# Side-chain swaps in a minibinder for a bacterial calcineurin-like phosphoesterase family protein

Target sequence: MKIIVFSDIHGNIYALEEALKLMRLHNPDAYLFLGDIAGYYYYQNECVDLLLGLENLISIKGNHDLYFLNAYPSKDFKLLDEKYGKSYSMLGENISHSTLEFLKNMQEFEKNNLFEAYHGSPKDYFNGYIYPDNESKNFLETVSANYLFLGNTHYDMRKHYAKMKVINPGSIGQPRNSKKPSFCVVDFNNGTEEMVYFSYDKSKLLDDIRRYDPDKNYLTRVLMRDE

Starting binder, 84 residues: MTAAEYKARKRELRRQINFVEDLVNHVQYKLVWEALQIAKNGIGNVTPAQRRYIIMLLRRLARLRRELRALIAEYLAVVAEEQQ

Folding the sequences together gives this model.
């Protein structure tokens, strides 16, 4: 069984389109999305439309997805707009029915015979941060599968802890360690994990940021680190 | 230092600056979401646990911002030394 593991899209349709083209070339049996459609960038509906076209998709809810769902009933996005830009308010004004249902139906975690998957960590589903330089093994105490998949940090990693492989596929939409966007191909029959790094044309997204969020320097700066 | 040593030091400092900046972003996001919960539920409904959590986040943010400023100052000092 071969799966594709990916995470942290954040409405970056341009990166997602390139990622999906490459993912299909691997001919996977299933897809595992570790969460975060919402937040940062602007095209969540378009991203969900593409994800709904995937066969055998497991979707894990990320913290930004939960944050959006909690704010959506009141539609008061003023503080978020001021601090982080217009991603949440633009989604709140234009969210499609299918996108809202996708967000609501995302799982909090996945456990099966092959793997366990969490957006953050086994001990903190939404706010856990397991970075590549983490030395503690405490987050593994409840994990029984041989594979653990984590997202949230936007830092790709592959680590071995005794019998267990811990994998973060990195971020599709906003890689943070000056690396390119990435996803992971996992073949459970062969016991192999391949990180796939790719490039996409950032110019349209950078233009969108200049238009919608000219004063939110982090949104641009984080995308330009790979230089 | 040699030109190669300056280049390596600047690269390492940029890596550390980027990492601390990412941590600042995470903590700021958590604080914004706590503020939104208080606005929704009313300040009179803040639990002792939530209050302790917010105080911890504020202390962490202050520490990270000090670290970030120190790293940026060190980076700028390396740039200035290299140009002499």
């Amino acid at each position: 069984m071969k799966i594709i593991v990916f995470s942290d899209i954040h409405g970056n349709i341009y990166a997602l389109e390139e990622a999906l083209k490459l993912m299909r070339l691997h001919n996977p049996d299933a897809y595992l999305f570790l969460g975060d459609i919402a937040g940062y960038y602007y095209y969540q509906n378009e991203c969900v439309d593409l994800l709904l076209g995937l066969e055998n998709l497991i979707s894990i809810k990320g913290n930004h997805d939960l944050y959006f769902l909690n704010a959506y009933p009141s539609k008061d996005f003023k503080l978020l707009d001021e601090k982080y830009g217009k991603s949440y308010s633009m989604l709140g004004e234009n969210i499609s029915h299918s996108t809202l249902e996708f967000l609501k139906n995302m799982q909090e975690f996945e456990k099966n015979n092959l793997f366990e998957a969490y957006h953050g960590s086994p001990k903190d589903y939404f706010n856990g941060y397991i970075y590549p330089d983490n030395e503690s093994k405490n987050f593994l105490e409840t994990v029984s599968a041989n594979y653990l998949f984590l997202g949230n940090t936007h830092y790709d990693m592959r680590k071995h802890y005794a019998k267990m492989k811990v994998i973060n596929p990195g971020s599709i939409g906003q890689p943070r360690n000056s690396k390119k966007p990435s996803f992971c191909v996992v073949d459970f029959n062969n016991g192999t994990e391949e990180m796939v790094y790719f490039s996409y044309d950032k110019s349209k997204l950078l233009d969108d940021i200049r238009r919608y969020d000219p004063d939110k320097n982090y949104l641009t700066r984080v995308l330009m680190r790979d230089e | 230092m040699t030109a190669a040593e300056y280049k390596a030091r600047k690269r390492e400092l940029r890596r550390q600056i980027n990492f601390v900046e990412d941590l600042v972003n995470h903590v700021q996001y958590k604080l914004v979401w706590e503020a939104l919960q208080i606005a929704k539920n009313g300040i009179g409904n803040v639990t002792p646990a939530q209050r302790r959590y917010i105080i911890m986040l504020l202390r962490r943010l202050a520490r990270l911002r000090r670290e970030l400023r120190a790293l940026i100052a060190e980076y700028l000092a390396v740039v200035a030394e290299e140009q002499q």

Every structure and every effect on binding described here is a computed prediction, not a measurement.

## Step 1: Lys30 to Arg

Problem: Lys30, in the binder's first helix, rests against Tyr129 in a target loop. Is swapping it for Arg expected to increase affinity?

Solution: No; no change is expected. Arg30 hydrogen-bonds to the target's Tyr67 and Asn127 but leaves Tyr129, probably an even trade. The starting design remains the baseline.

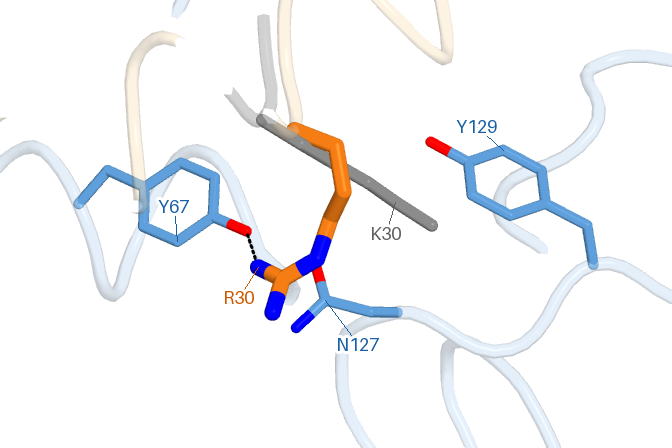
Lys30 to Arg near Tyr67, Asn127 and Tyr129, with the old side chain gray, the new one orange and target residues blue. The close-ups each come from a single predicted structure, whose polar contacts are dashed; some don't hold up in repeat predictions, and the text doesn't count them.

## Step 2: Gln28 to Met

Problem: The binder's Gln28 lies against the target's Tyr84, with a backbone hydrogen bond between them. Is the Met variant a weaker or stronger partner?

Solution: Far weaker, the prediction suggests, and the baseline stays. The binder cannot be placed reliably, leaving no new contacts to inspect. This position may need a polar tip, which Met lacks.

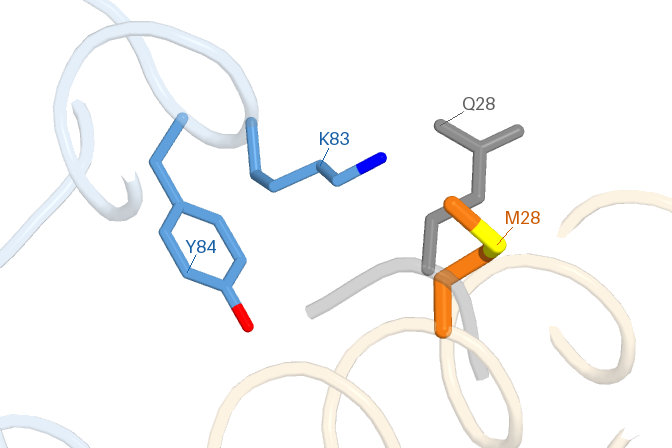
Gln28 to Met, with the target's Lys83 and Tyr84.

## Step 3: Tyr29 to Phe, Leu36 to Met

Problem: The binder's Tyr29 sits among the target's Tyr40, His64, Tyr67 and Tyr84, while Leu36 touches the target's Leu80. Would Phe29 and Met36 hurt binding?

Solution: No, they are predicted to help, and both enter the baseline. Phe29 exchanges Tyr40 for the target's Asn63, and Met36 still meets Leu80. Shedding a partly buried hydroxyl may help, as may Met's flexibility, but neither swap can be credited alone.

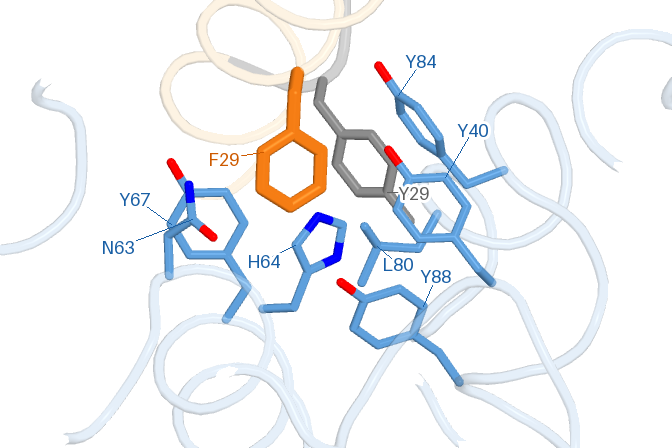
Tyr29 to Phe among target residues including His64, Tyr67 and Tyr84.

## Step 4: Arg14 to Asn, Asp22 to Met

Problem: The binder's Arg14 only grazes the target's Glu227. Asp22 hydrogen-bonds to the target's Tyr155 and Tyr218, touches Arg176 and forms a salt bridge with Arg225. Is binding diminished with Asn14 and Met22?

Solution: Yes, predicted binding is diminished, so the baseline holds. The binder docks differently, with Met22 against the target's Ile58, Asn112 and Phe115 and Asn14 making no lasting contact. Losing Asp22's polar network is the likelier cause.

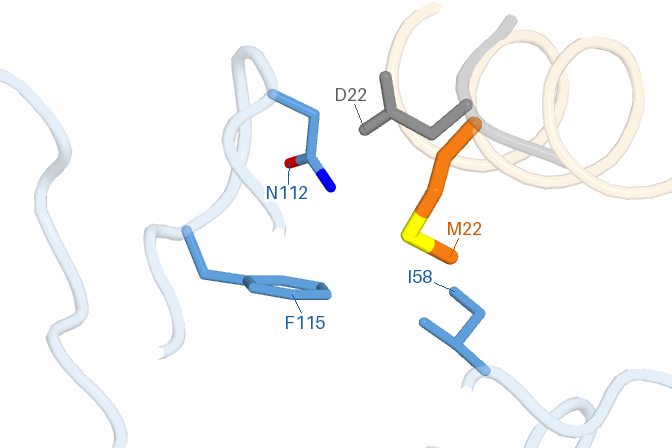
Asp22 to Met near the target's Ile58, Asn112 and Phe115, with the old binder superimposed on the new pose.

## Step 5: His26 to Asp, Ala39 to Lys

Problem: The binder's His26 touches the target's Tyr129 and hydrogen-bonds to Tyr131 and Arg176, whereas Ala39 has no regular partner. Could Asp26 and Lys39 boost affinity?

Solution: Yes, a boost is predicted, and both join the baseline. Asp26 forms a salt bridge with the target's Arg176, and Lys39 forms one with Asp76. Each complements a charged loop residue, though this step cannot divide the credit.

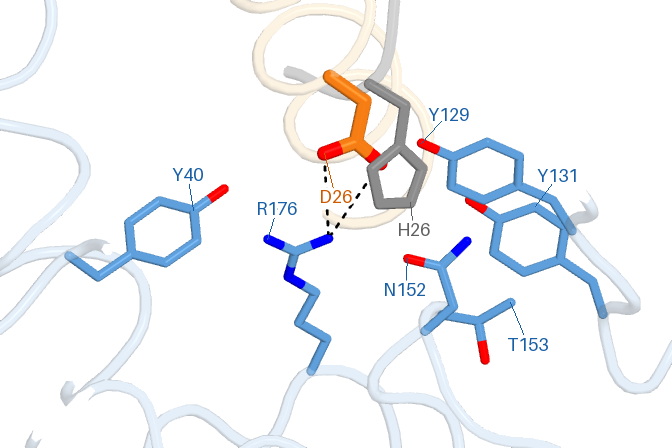
His26 to Asp beside the target's Tyr129, Tyr131 and Arg176.

## Step 6: Asn18 to His, Asp22 to Glu

Problem: The binder's Asn18 hydrogen-bonds to the target's Arg225, and Asp22 engages that same arginine along with Tyr155, Arg176 and Tyr218. Do His18 and Glu22 reduce affinity?

Solution: Yes, predicted affinity falls sharply, and the baseline stays. No trustworthy bound arrangement emerges. Glu keeps the charge but is longer, so this site may demand exact geometry, although His18 could also be responsible.

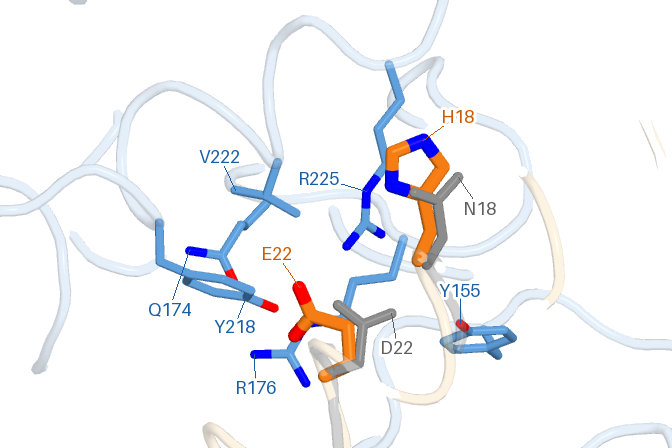
Asp22 to Glu and Asn18 to His near the target's Tyr155, Arg176, Tyr218 and Arg225, with the variant overlaid on the earlier pose.

## Step 7: Phe29 to Gly

Problem: The binder's Phe29 nestles among the target's His64, Tyr67, Leu80, Tyr84 and Tyr88. Is swapping it for Gly expected to increase affinity?

Solution: Yes, an increase is expected, and Gly29 enters the baseline. Gly itself hardly reaches the target, but the binder's Asn25 and Gln28 gain hydrogen bonds to the target's Lys83, and Asp26 gains one to Tyr131. Removing the ring may let the helix settle more favorably, even though Gly usually destabilizes helices.

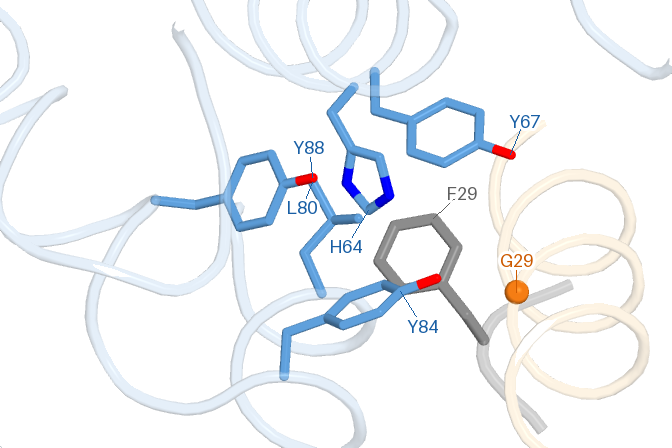
Phe29 to Gly, with the target's His64, Tyr67, Leu80, Tyr84 and Tyr88.

## Step 8: Asn18 to Gln, Asn25 to Trp

Problem: The binder's Asn18 hydrogen-bonds to the target's Arg225, and Asn25 to Tyr40 and Lys83. Is the variant with Gln18 and Trp25 a weaker or stronger partner?

Solution: Neither, by prediction, so the baseline is unchanged. Trp25 spreads across the target's Tyr40, Lys83, Tyr84 and Tyr218. However, Gln18 loses the hydrogen bonds to Arg225, and the binder's Glu21 loses its salt bridge there. Gains and losses may cancel.

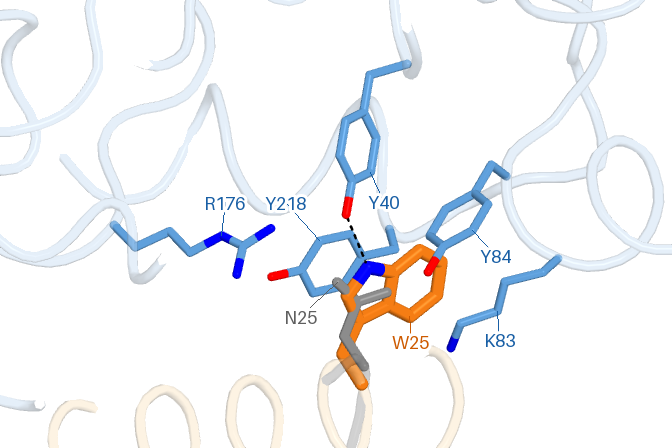
Asn25 to Trp among the target's Tyr40, Lys83, Tyr84 and Tyr218.

## Step 9: Met36 to Gln

Problem: The binder's Met36 lies against Asn70, Leu79 and Leu80 on the target's helices. Would Gln hurt binding?

Solution: Yes, it is predicted to hurt, and Met36 stays. Gln36 hydrogen-bonds to the target's Asn70 and the backbone of Tyr67 but abandons both leucines, and the binder's Val32 also leaves Leu80. Polar bonds apparently cannot replace this hydrophobic contact.

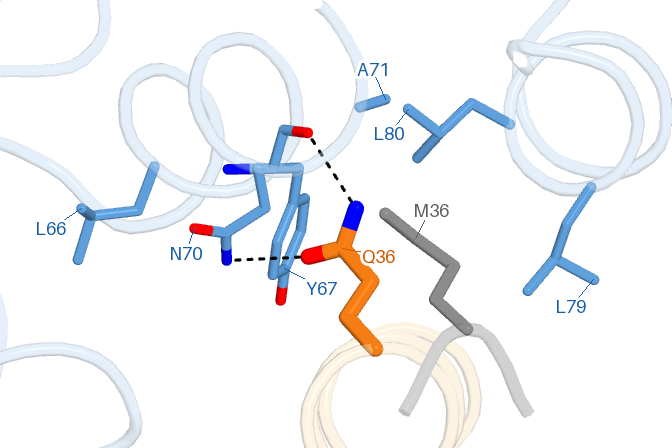
Met36 to Gln near the target's Tyr67, Asn70, Leu79 and Leu80.

## Step 10: Lys39 to Glu

Problem: The binder's Lys39 forms a salt bridge with the target's Asp76. Is binding diminished in the Glu variant?

Solution: No, predicted binding is undiminished, and the baseline keeps Lys39. Glu39 puts a like charge near Asp76 without evident cost, perhaps because water screens it. This suggests that Asp26 supplied most of the gain in step 5.

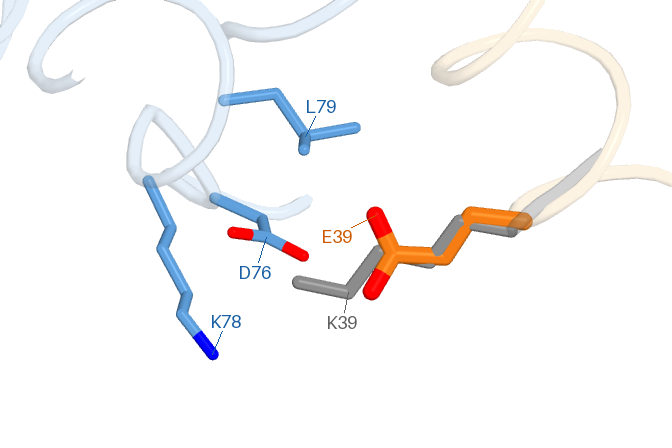
Lys39 to Glu near the target's Asp76, Lys78 and Leu79.

## Step 11: Arg11 to Tyr, Asp26 to Glu

Problem: The binder's Arg11 has no regular partner, while Asp26 touches the target's Tyr129, hydrogen-bonds to Tyr131 and pairs with Arg176. Could Tyr11 and Glu26 boost affinity?

Solution: No, predicted binding stays level, and neither is kept. Tyr11 merely brushes the target's Lys179. Glu26 retains both tyrosine contacts but loses the salt bridge, so that particular pairing seems dispensable.

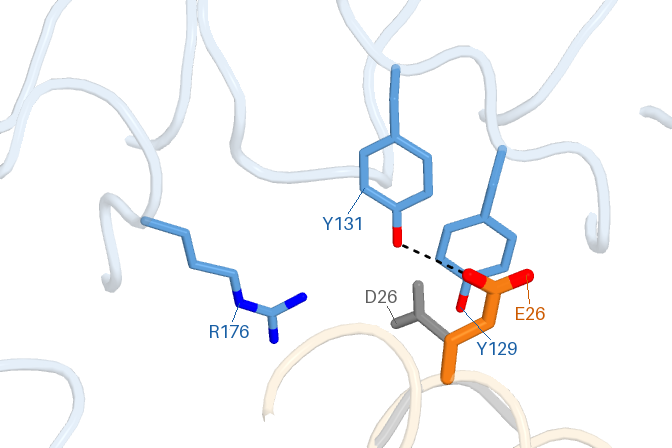
Asp26 to Glu beside the target's Tyr129, Tyr131 and Arg176.

## Step 12: Asn25 to Tyr, Gly29 to Val

Problem: The binder's Asn25 hydrogen-bonds to the target's Tyr40 and Lys83, and Gly29 skims Tyr67, Lys83 and Tyr84. Do Tyr25 and Val29 reduce affinity?

Solution: Yes, predicted affinity drops steeply, so the baseline stands. Tyr25 keeps those neighbors without the hydrogen bonds, and Val29 presses on the target's Tyr67 and Tyr84. Since position 25 tolerated Trp, and position 29 once held aromatic rings, size alone explains little. Val's branching near the backbone may fit poorly, but the swaps are not separated.

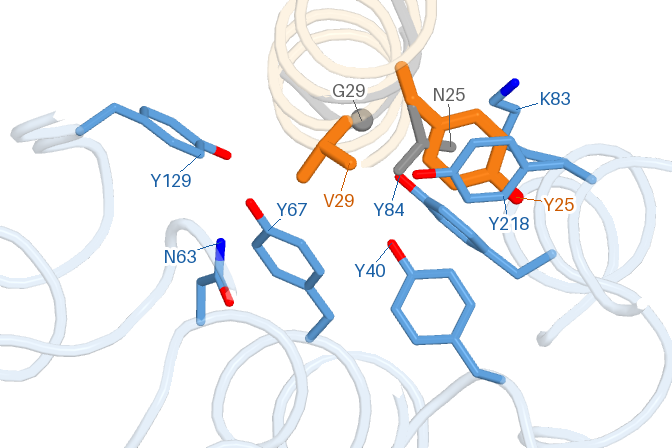
Asn25 to Tyr and Gly29 to Val near the target's Tyr40, Tyr67, Lys83 and Tyr84.

## Step 13: Arg14 to Asp

Problem: The binder's Arg14 now has no consistent contact with the target. Is swapping it for Asp expected to increase affinity?

Solution: No; no change is expected, and Arg14 stays. Asp14 finds no partner either. Such indifference to charge points further toward Met22 as the trouble in step 4.

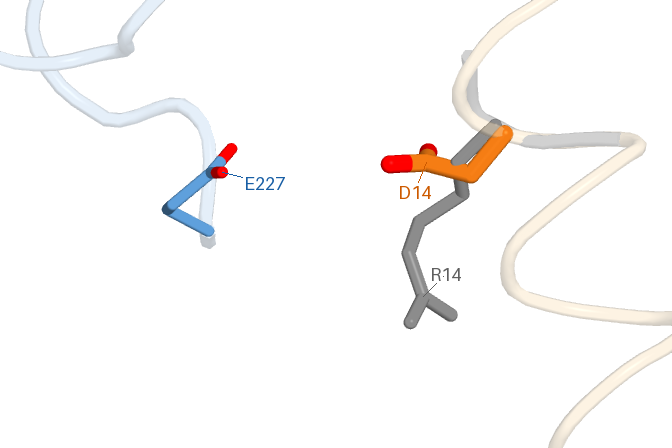
Arg14 to Asp, with the target's Glu227.

## Step 14: Asp22 to His, Asp26 to Glu

Problem: The binder's Asp22 engages the target's Tyr155, Arg176, Tyr218 and Arg225, and Asp26 engages Tyr129, Tyr131 and Arg176. Is the variant with His22 and Glu26 a weaker or stronger partner?

Solution: Weaker, as modelled, so both aspartates stay. His22 hydrogen-bonds to the target's Tyr131 and Arg176 but loses Tyr218 and Arg225, while Glu26 keeps only Tyr129. Because Glu26 was tolerated in step 11, the missing carboxylate at position 22 is the likelier cause.

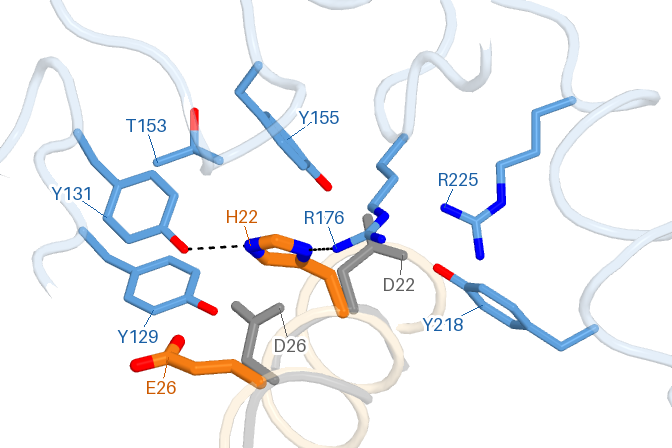
Asp22 to His and Asp26 to Glu near the target's Tyr129, Tyr131, Arg176 and Arg225.

## Step 15: Phe19 to Met

Problem: The binder's Phe19 rests on Tyr131 and Tyr155 in the target's loops. Would Met hurt binding?

Solution: No, no real effect is predicted, and the baseline keeps Phe19. Met19 covers the same tyrosines, suggesting that a nonpolar side chain suffices without a ring.

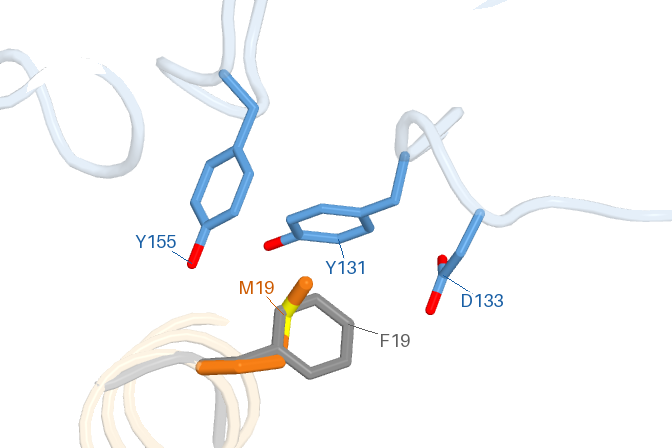
Phe19 to Met beside the target's Tyr131, Asp133 and Tyr155.

## Step 16: Arg11 to Tyr, Lys39 to Asp

Problem: The binder's Arg11 lacks a steady partner, and Lys39 pairs with the target's Asp76. Is binding diminished with Tyr11 and Asp39?

Solution: No, it is predicted to hold, and the baseline is unchanged. Tyr11 grazes the target's Glu227, and Asp39 grazes Leu79. Again the salt bridge to Asp76 appears optional.

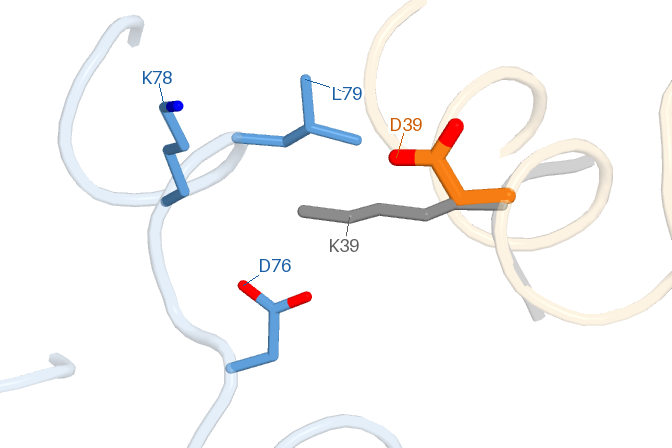
Lys39 to Asp near the target's Asp76, Lys78 and Leu79.

## Step 17: Arg11 to Lys, Gln28 to Glu

Problem: The binder's Arg11 still has no steady partner, while Gln28 hydrogen-bonds to the target's Lys83. Could Lys11 and Glu28 boost affinity?

Solution: No, computed binding stays level, and neither is adopted. Lys11 remains unengaged, and Glu28 turns the hydrogen bond into a salt bridge. Either polar partner seems to satisfy Lys83.

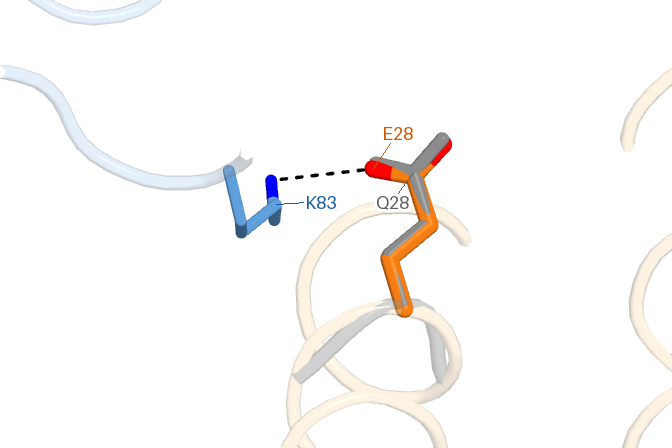
Gln28 to Glu beside the target's Lys83.

## What this target wants from a binder

The best design is the baseline from step 7, carrying His26 to Asp, Tyr29 to Gly, Leu36 to Met and Ala39 to Lys. It is predicted to bind far better than the start, with a confidently modelled interface.

Final sequence: MTAAEYKARKRELRRQINFVEDLVNDVQGKLVWEAMQIKKNGIGNVTPAQRRYIIMLLRRLARLRRELRALIAEYLAVVAEEQQ

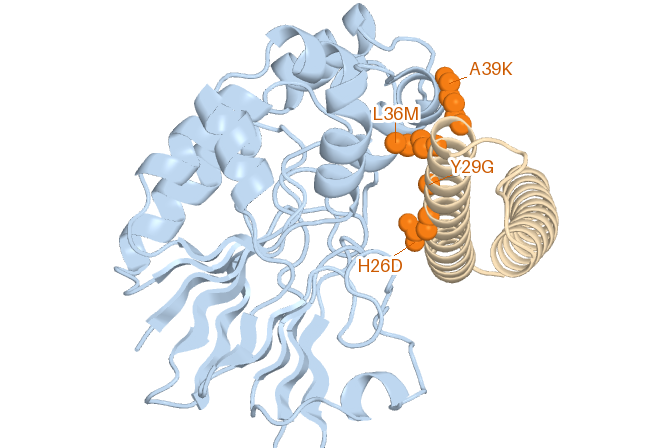
The final complex, with the target pale blue, the binder pale orange and the side chains that differ from the start as orange spheres.

The predictions favor a binder whose first helix presents acidic and polar groups to the target's arginines and tyrosines. Asp22 appears central, since every variant replacing it fares worse, though always alongside another swap. Asn18 and Glu21 join it around the target's Arg225. Position 26 suits Asp or Glu, position 28 suits Gln or Glu, and position 19 accepts Phe or Met.

Farther along, the predictions favor Gly at position 29 and a hydrophobic Met36, which joins the binder's Val32 on the target's Leu79 and Leu80. The binder's Trp33, never varied, lies against the target's Leu66, Tyr67 and Asn70. Positions 11, 14, 30 and 39 tolerate the alternatives tried in otherwise intact interfaces.

The predictions argue against disturbing Asp22, putting Met at 28 or Gln at 36, and combining Tyr25 with Val29. Added contacts alone do not promise tighter predicted binding: here, one of the gains comes from removing a side chain altogether.